User: How can a nanobody grip a surface that mixes exposed hydrophobic side chains with acidic residues and loop backbone? The target is a DUF2185 domain-containing protein from Myxococcota.

Target: METPMSDREFAAYVCDHVFEGSRPVLLVAHEDGAWQFLCGDSHGSDAIPRVVGMNHILDADPSLRDVLNLPNNWEAERSSVGLAWTRTRLDPTAQ

Starting nanobody: QVQLVESGGGLVQAGGSLRLSCAASGFTSSNSPMAWFRRAPGKEREFVAAIGWIGDSPFYTDSVKGRFTISRDHAKNTVSLQMNSLRPEDTAVYYCAANFSRTRHKTLTGYWGQGTRVTVSA

Computed backbone of the complex, before any changes:
């Protein structure tokens, strides 16, 4: 068994495109204690996320570690993999 | 209107067990991810366990693996958390959470219950 020395396993919510690997993660949201890793495009109103382990997402794209310091109710977005993250406070509409 | 109602919290001695339940109403999908989060006194809310689409494996935070089991009854649209070998560190308000299809343009909308208190005494 070759488990990496991961010190945390969190649930990550992903859109279908990220789950299937057809698009990279361009939008990360930390909202209400939950983490979302999304392709950054529009999704239909009937889109339902998948749940994966956060280590799985980070293994696929280690650059995502750069935004794990996002405070709760913030998001980060980039134009493409390898470019700088723009961090934005989320609309306080939770609850 | 989406509503999530938790039940099953209480006071239990360390080493004991509790089973939390969450009844969901006001949305339709059996595939919507459901999860348990908890907030201990003086701390931020943290992830505990999640269950996703039918057929997906559940996910757990490391500190509860092997002790807690999340399960879902799709016919009743409920999610449960069986909590065994409880420790004082598990003391928290436990929240049921759901993400579902009616989302903002880019991100998903989360819904939360009011919470159920679990106290684990030494």
């Amino acid at each position: 068994m070759e488990t990496p020395m991961s010190d945390r396993e969190f649930a990550a919510y992903v859109c279908d495109h990220v789950f299937e690997g057809s698009r990279p993660v361009l939008l990360v949201a930390h909202e209400d204690g939950a983490w979302q890793f999304l392709c950054g495009d529009s999704h239909g109103s009937d889109a339902i996320p998948r749940v994966v382990g956060m280590n799985h997402i980070l293994d696929a794209d280690p650059s995502l570690r750069d935004v794990l310091n996002l405070p709760n109710n913030w998001e980060a977005e980039r134009s493409s993999v390898g470019l700088a993250w723009t961090r934005t406070r989320l609309d306080p509409t939770a609850q | 209107q989406v509503q999530l109602v938790e039940s099953g919290g209480g006071l239990v001695q360390a080493g004991g067990s509790l089973r939390l339940s969450c009844a969901a109403s006001g949305f339709t999908s059996s595939n919507s991810p459901m999860a348990w989060f908890r907030r201990a006194p003086g701390k931020e809310r943290e992830f505990v366990a999640a269950i996703g689409w039918i057929g997906d494996s559940p996910f757990y935070t490391d500190s509860v693996k092997g002790r807690f089991t999340i399960s879902r009854d799709h016919a009743k649209n409920t999610v449960s958390l069986q909590m065994n070998s409880l420790r004082p560190e598990d003391t928290a308000v436990y929240y049921c959470a759901a993400n579902f299809s009616r989302t903002r343009h880019k991100t998903l909308t989360g819904y939360w219950g009011q919470g159920t208190r679990v106290t684990v005494s030494a």

Advisor: It has to cover nonpolar surface while giving buried polar groups partners to replace water. Every structure and binding change here is a computational prediction rather than an observation. Numbering is sequential along each chain. Each round edits the template, the best design so far, and edits carry forward only if the variant outperforms it.

User: What does D56Q do in CDR2?

Advisor: It underperforms the template in silico. The binder's Asp56 forms a salt bridge with the target's Arg50, and neutral glutamine yields no reliable pose. Losing that charge pair is a plausible cause.

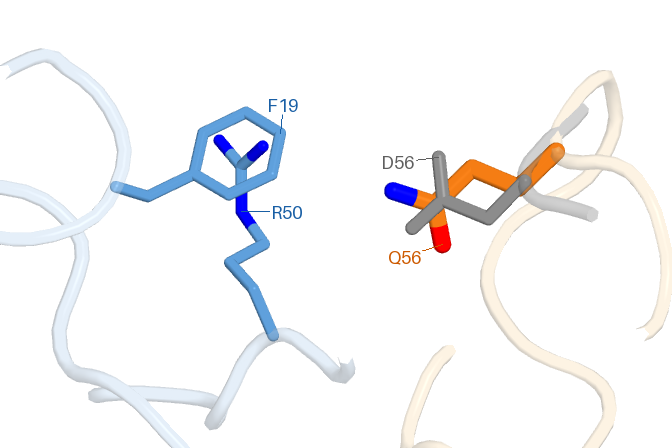
D56Q is shown with the old side chain gray, the new one orange, and target Phe19 and Arg50 blue. Only one of the repeated predictions is pictured each time, with dashes for its possible hydrogen bonds; the discussion ignores those that don't recur across predictions.

User: And S29A in CDR1?

Advisor: This variant underperforms in silico. The binder's Ser29 only grazes target Ile48, and the alanine version cannot be placed with confidence. So faint a contact does not explain the loss.

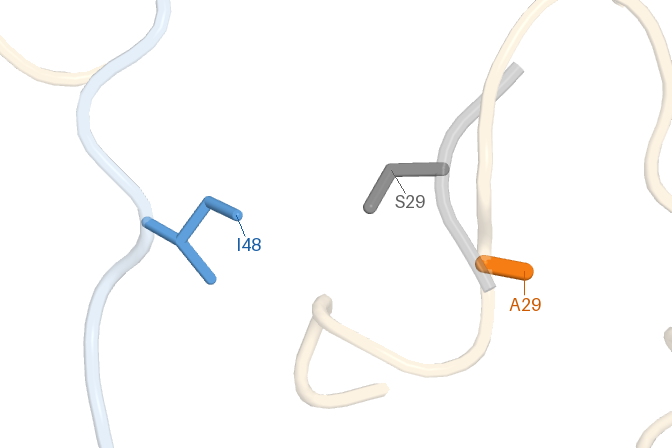
S29A appears beside target Ile48.

User: What about S29W, N99W, H105L and L108H together?

Advisor: In silico, the combination underperforms. In the template's CDR3, Asn99 rests against target Tyr13, and His105 shares a backbone hydrogen bond with target His43. Binder Leu108 contacts target Gln36 and Pro49, its backbone bonding to Gln36. The variant's pose is uncertain; added tryptophan bulk or a more polar residue at 108 could be responsible.

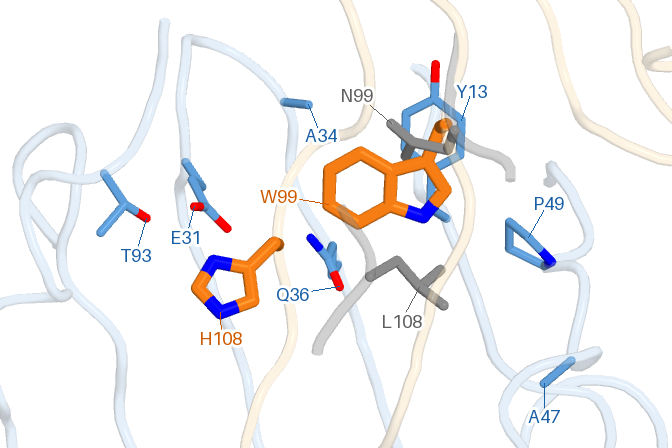
L108H and N99W are overlaid on the template's pose near target Tyr13, Gln36 and Pro49.

User: How does a round with P33M, A50L, F59I and H105T fare?

Advisor: It underperforms in silico, with no dependable pose. The template's Pro33 meets target Tyr13, Pro49 and Val51, its Ala50 brushes Ala11 and Val51, and its Phe59 covers Val51 through Gly53. Reshaping these neighbours together may spoil the fit around Val51, though no edit is isolated.

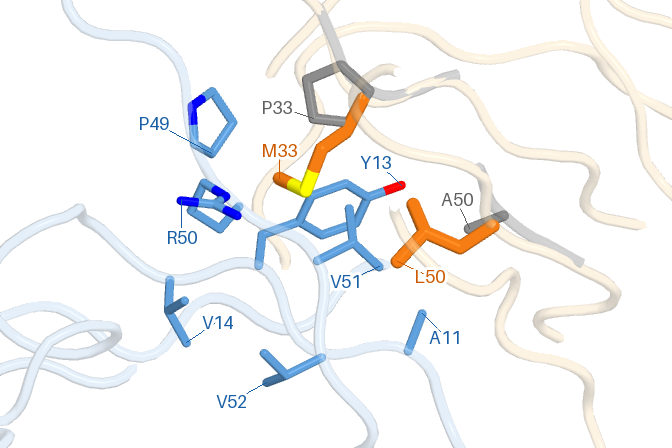
P33M and A50L are laid onto the template's pose by target Ala11, Tyr13, Pro49 and Val51.

User: What happens with D56G?

Advisor: Glycine underperforms aspartate in silico, leaving the pose unresolved. Like glutamine, it cannot form the salt bridge to target Arg50. That such different replacements both lose suggests the negative charge is useful.

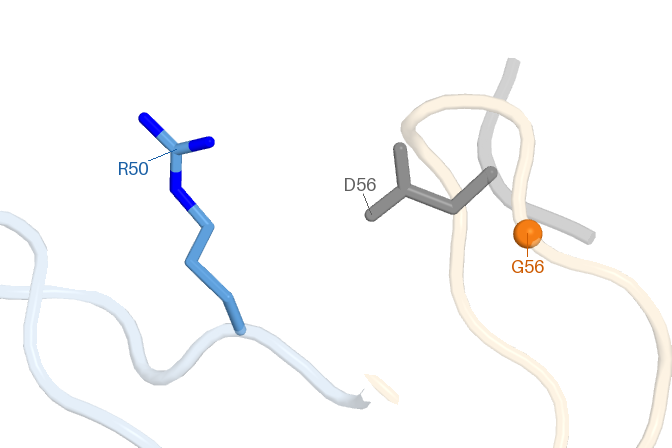
D56G is shown with target Arg50.

User: And P33D, W53E, F59M and K106L?

Advisor: The set underperforms in silico. The template's Trp53, in CDR2, lies against target Ile48 and Arg50 and hydrogen-bonds to the Pro49 backbone. Its Lys106, in CDR3, touches target Leu27 and pairs with Glu77. No trustworthy pose emerges, but placing acids against a hydrophobic patch while removing a salt bridge is probably costly.

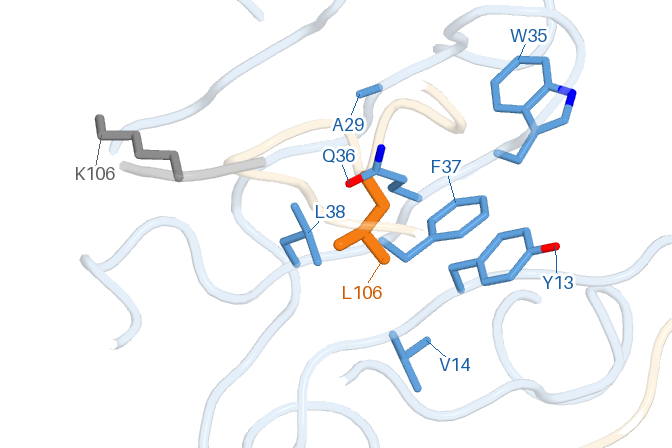
K106L is superimposed on the template's pose, with target Ala29, Gln36 and Leu38.

User: What of G52R, F100D, S101Y and T107Y?

Advisor: Together they underperform in silico. Binder Gly52 and Phe100 have no stable target contacts, while Ser101 skims the target loop from Gly44 to Ala47 and Thr107 sits against target Leu38. Without a credible pose for the variant, the contacts cannot identify which edit hurts.

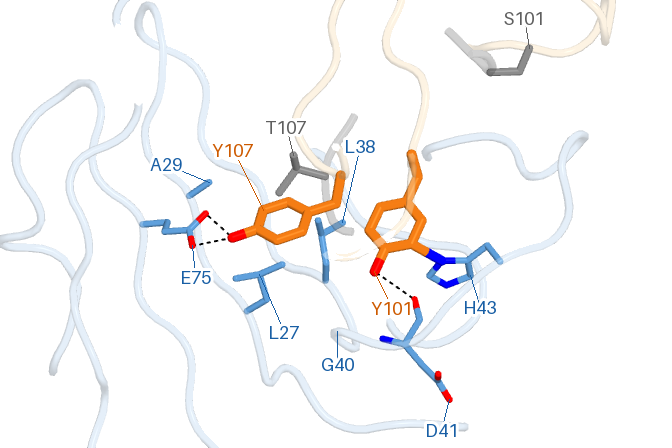
T107Y and S101Y appear with target Leu27, Leu38, His43 and Glu75.

User: How do S32Y, P33A, S101A and R104T compare?

Advisor: They roughly match the template in silico and are not kept. Binder Ala101 now meets target His43, and binder Asn31 and Ala50 gain contacts with target Asp46 and Val51, respectively. However, Ala33 only brushes the target, Tyr32 and Thr104 make no lasting contact, Trp53 loosens its hold and Asp56 loses its salt bridge. Gains and losses seem to cancel.

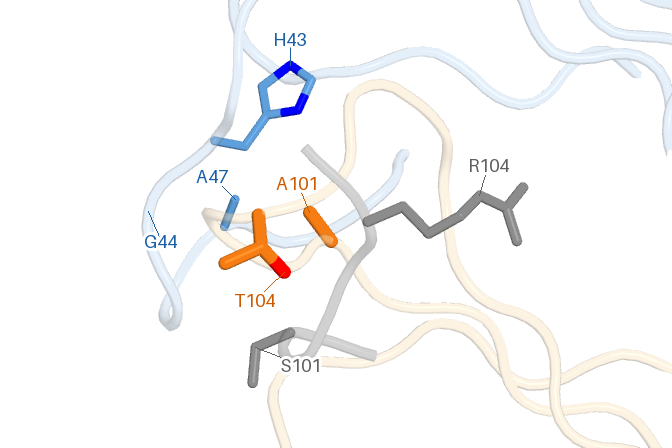
S101A and R104T are shown by target His43, Gly44 and Ala47, with the old binder laid onto the new pose.

User: What does S101Y do alone?

Advisor: It outperforms the template in silico and replaces it. Where serine skimmed the loop, binder Tyr101 nestles against target Cys15, His43, Ala47, Ile48 and Pro49. The ring probably fills space that serine leaves open. Elsewhere, framework Glu44 hydrogen-bonds to target Asn72 and binder Ala50 meets Val51, although Trp53 loses its bond to the target backbone. The earlier loss involving S101Y therefore likely reflects its companion edits or their interplay with it.

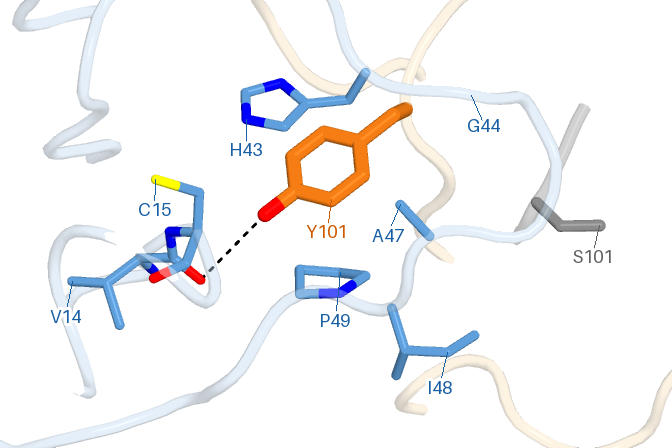
S101Y is shown among target Cys15, His43, Ala47, Ile48 and Pro49, with the old binder laid onto the new pose.

User: And H105S?

Advisor: Performance is about level in silico, so histidine stays. In this template, His105 only grazes target Ser42 and His43. Serine makes a backbone-to-backbone hydrogen bond with His43, while binder Tyr101 loses touch with target Cys15. The side chain at 105 seems to matter little in this swap.

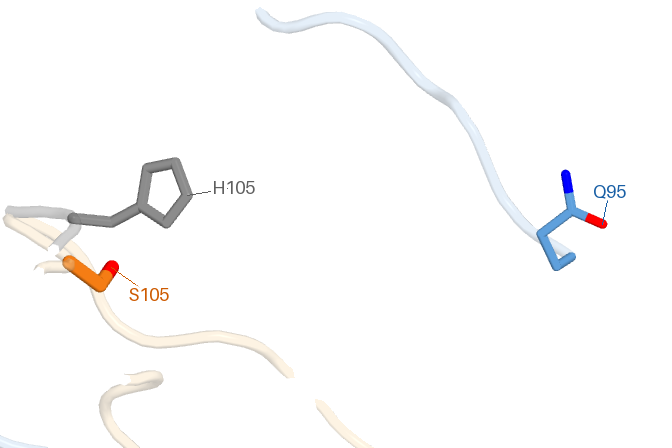
H105S is drawn with target Gln95.

User: What about Y101R?

Advisor: It underperforms by a wide margin in silico. The tyrosine ring lodged between target His43 and Pro49 is gone, and no reliable pose remains. Arginine is also large, but its flexible, charged side chain presumably fits this partly nonpolar spot poorly.

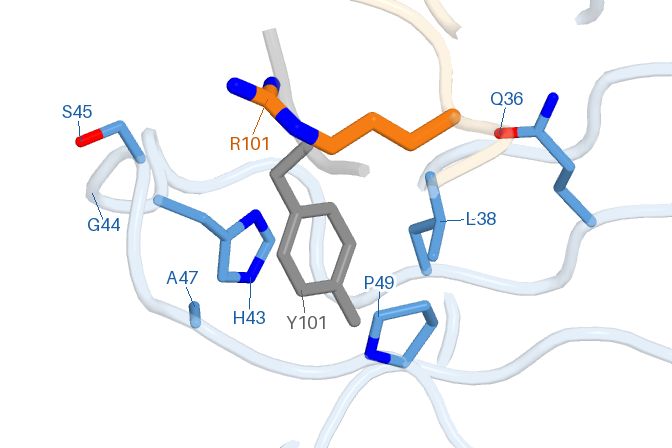
Y101R is overlaid on the template's pose near target His43, Ala47 and Pro49.

User: How do P33E, A35R, A50W and L108Y fare?

Advisor: In silico, they underperform badly. The template's Pro33 and Leu108 both contact target Tyr13 and Pro49, its Ala35 lightly touches Tyr13, and its Ala50 meets Val51. The variant cannot be placed confidently. New charges and larger side chains may overcrowd this compact patch, but no single edit can be blamed.

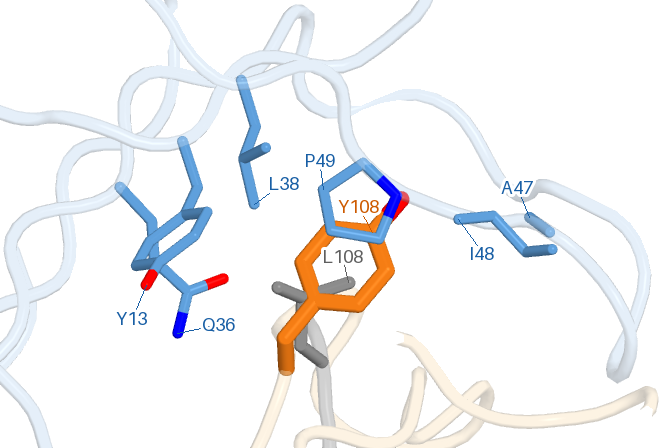
L108Y appears among target Tyr13, Gln36, Leu38 and Pro49.

User: And a round of S32Y, T103P, T107R and L108F?

Advisor: This variant strongly outperforms in silico and becomes the template. Binder Tyr32 lies against target Ile48 and Pro49, where serine hardly reached Ile48, and Pro103 firms up a faint contact with target Ser45. Arg107 trades threonine's contacts with target Leu27 and Leu38 for salt bridges to Glu31 and Glu75 and contact with Leu90, while binder Arg102 gives up Glu31.

Phe108 keeps the backbone bond to target Gln36 and the Pro49 contact, leaves Tyr13, and reaches Leu38 and Ile48. Binder Tyr101 exchanges its Cys15 and Pro49 contacts for hydrogen bonds to the target backbone at Asp41 and His43. Charge pairing and fuller packing probably both help, but the gain belongs to the set.

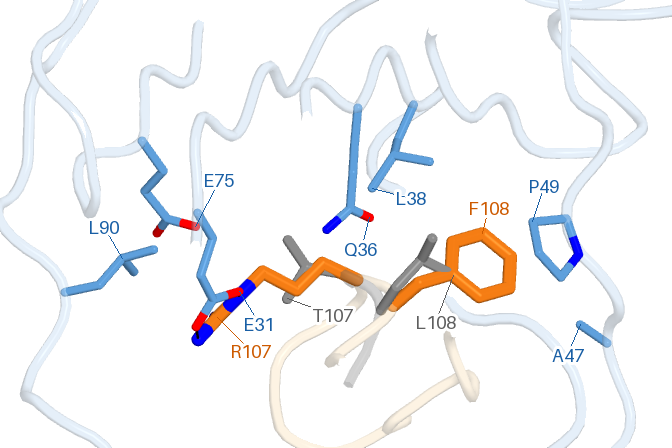
L108F and T107R are shown with target Glu31, Gln36, Leu38, Pro49, Glu75 and Leu90.

User: What does F108I do?

Advisor: Isoleucine greatly underperforms phenylalanine in silico. It retains the backbone bond and touches target Tyr13, Leu38 and Pro49, but no longer presses against Gln36 or Ile48. Binder Tyr32 also loses Ile48, which Asn31 picks up, and Tyr101 swaps its hydrogen bonds back for Cys15 and Pro49. The phenyl ring appears to support the arrangement of its neighbours as well as its own contacts.

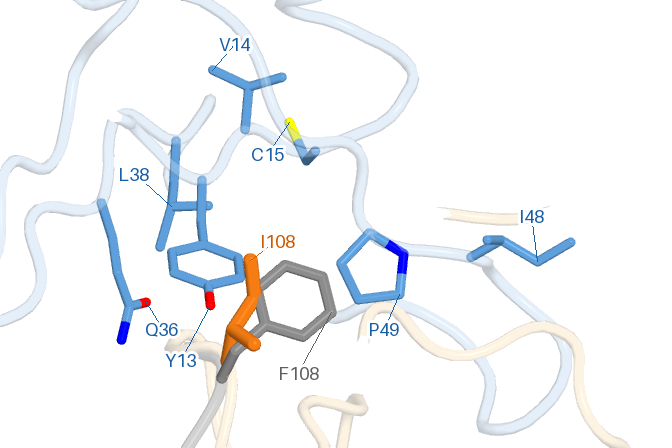
F108I is drawn among target Tyr13, Gln36, Leu38, Ile48 and Pro49.

User: How about N99L?

Advisor: N99L outperforms in silico and joins the template. Both side chains rest against target Tyr13, but leucine likely suits the aromatic ring better because it buries no polar amide. Binder Phe59 also shifts from target Val51 and Val52 to Phe10, and framework Asp62 gains a hydrogen bond to the backbone of target Glu9.

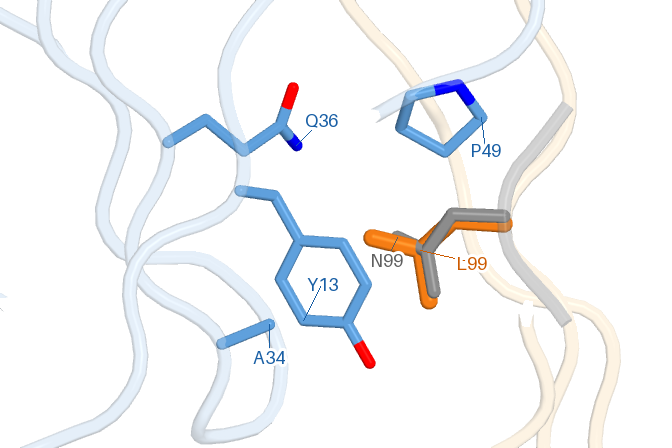
N99L appears with target Tyr13, Ala34, Gln36 and Pro49.

User: And K106R?

Advisor: It ties with the template in silico, more or less, so lysine stays. Lys106 only brushes the target, whereas arginine bonds to the backbone of target Gly40, contacts Asp41 and Ser42, and forms a salt bridge with Glu77. These added contacts do not explain the flat result; the cost of shedding water may offset them.

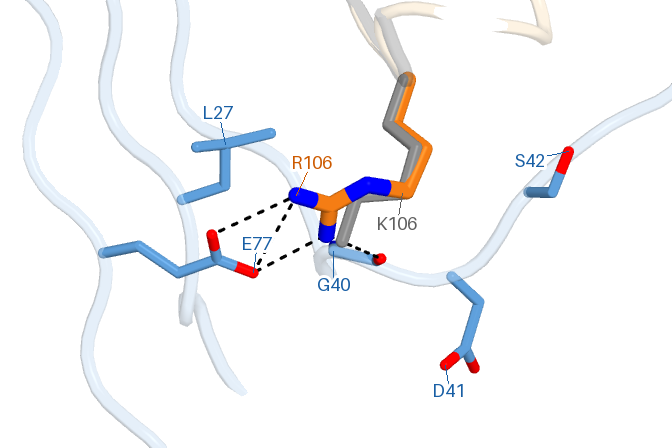
K106R is shown with target Gly40, Asp41, Ser42 and Glu77.

User: Which design is best overall?

Advisor: The template from the N99L round, which far outperforms the start in silico. It carries S32Y, N99L, S101Y, T103P, T107R and L108F.

Final nanobody: QVQLVESGGGLVQAGGSLRLSCAASGFTSSNYPMAWFRRAPGKEREFVAAIGWIGDSPFYTDSVKGRFTISRDHAKNTVSLQMNSLRPEDTAVYYCAALFYRPRHKRFTGYWGQGTRVTVSA

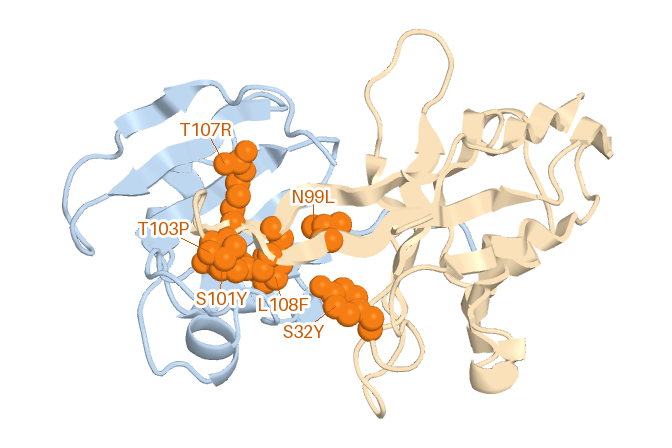
The whole complex shows the target pale blue, the binder pale orange, and side chains that differ from the start as orange spheres.

User: What does this target want from a binder?

Advisor: The predictions favor a CDR3 with well-fitted aromatic and nonpolar side chains. Single edits support tyrosine at 101 against the target's His43 loop, phenylalanine at 108 among target Gln36, Leu38, Ile48 and Pro49, and leucine at 99 against target Tyr13. In CDR2, they support aspartate at 56 opposite target Arg50.

Binder Arg107, paired with target Glu31 and Glu75, is favored only as part of a group that includes Tyr32 and Pro103. Binder Pro33, Ala50, Trp53 and Phe59 supply further nonpolar packing, aided by framework Phe37, Phe47 and Trp112.

For predicted binding, avoid arginine at 101, isoleucine at 108, alanine at 29 and loss of the charge at 56. Combinations that put charge or bulk at 33 and 50 also fare poorly, and extra polar contacts at 105 or 106 bring no clear computed gain.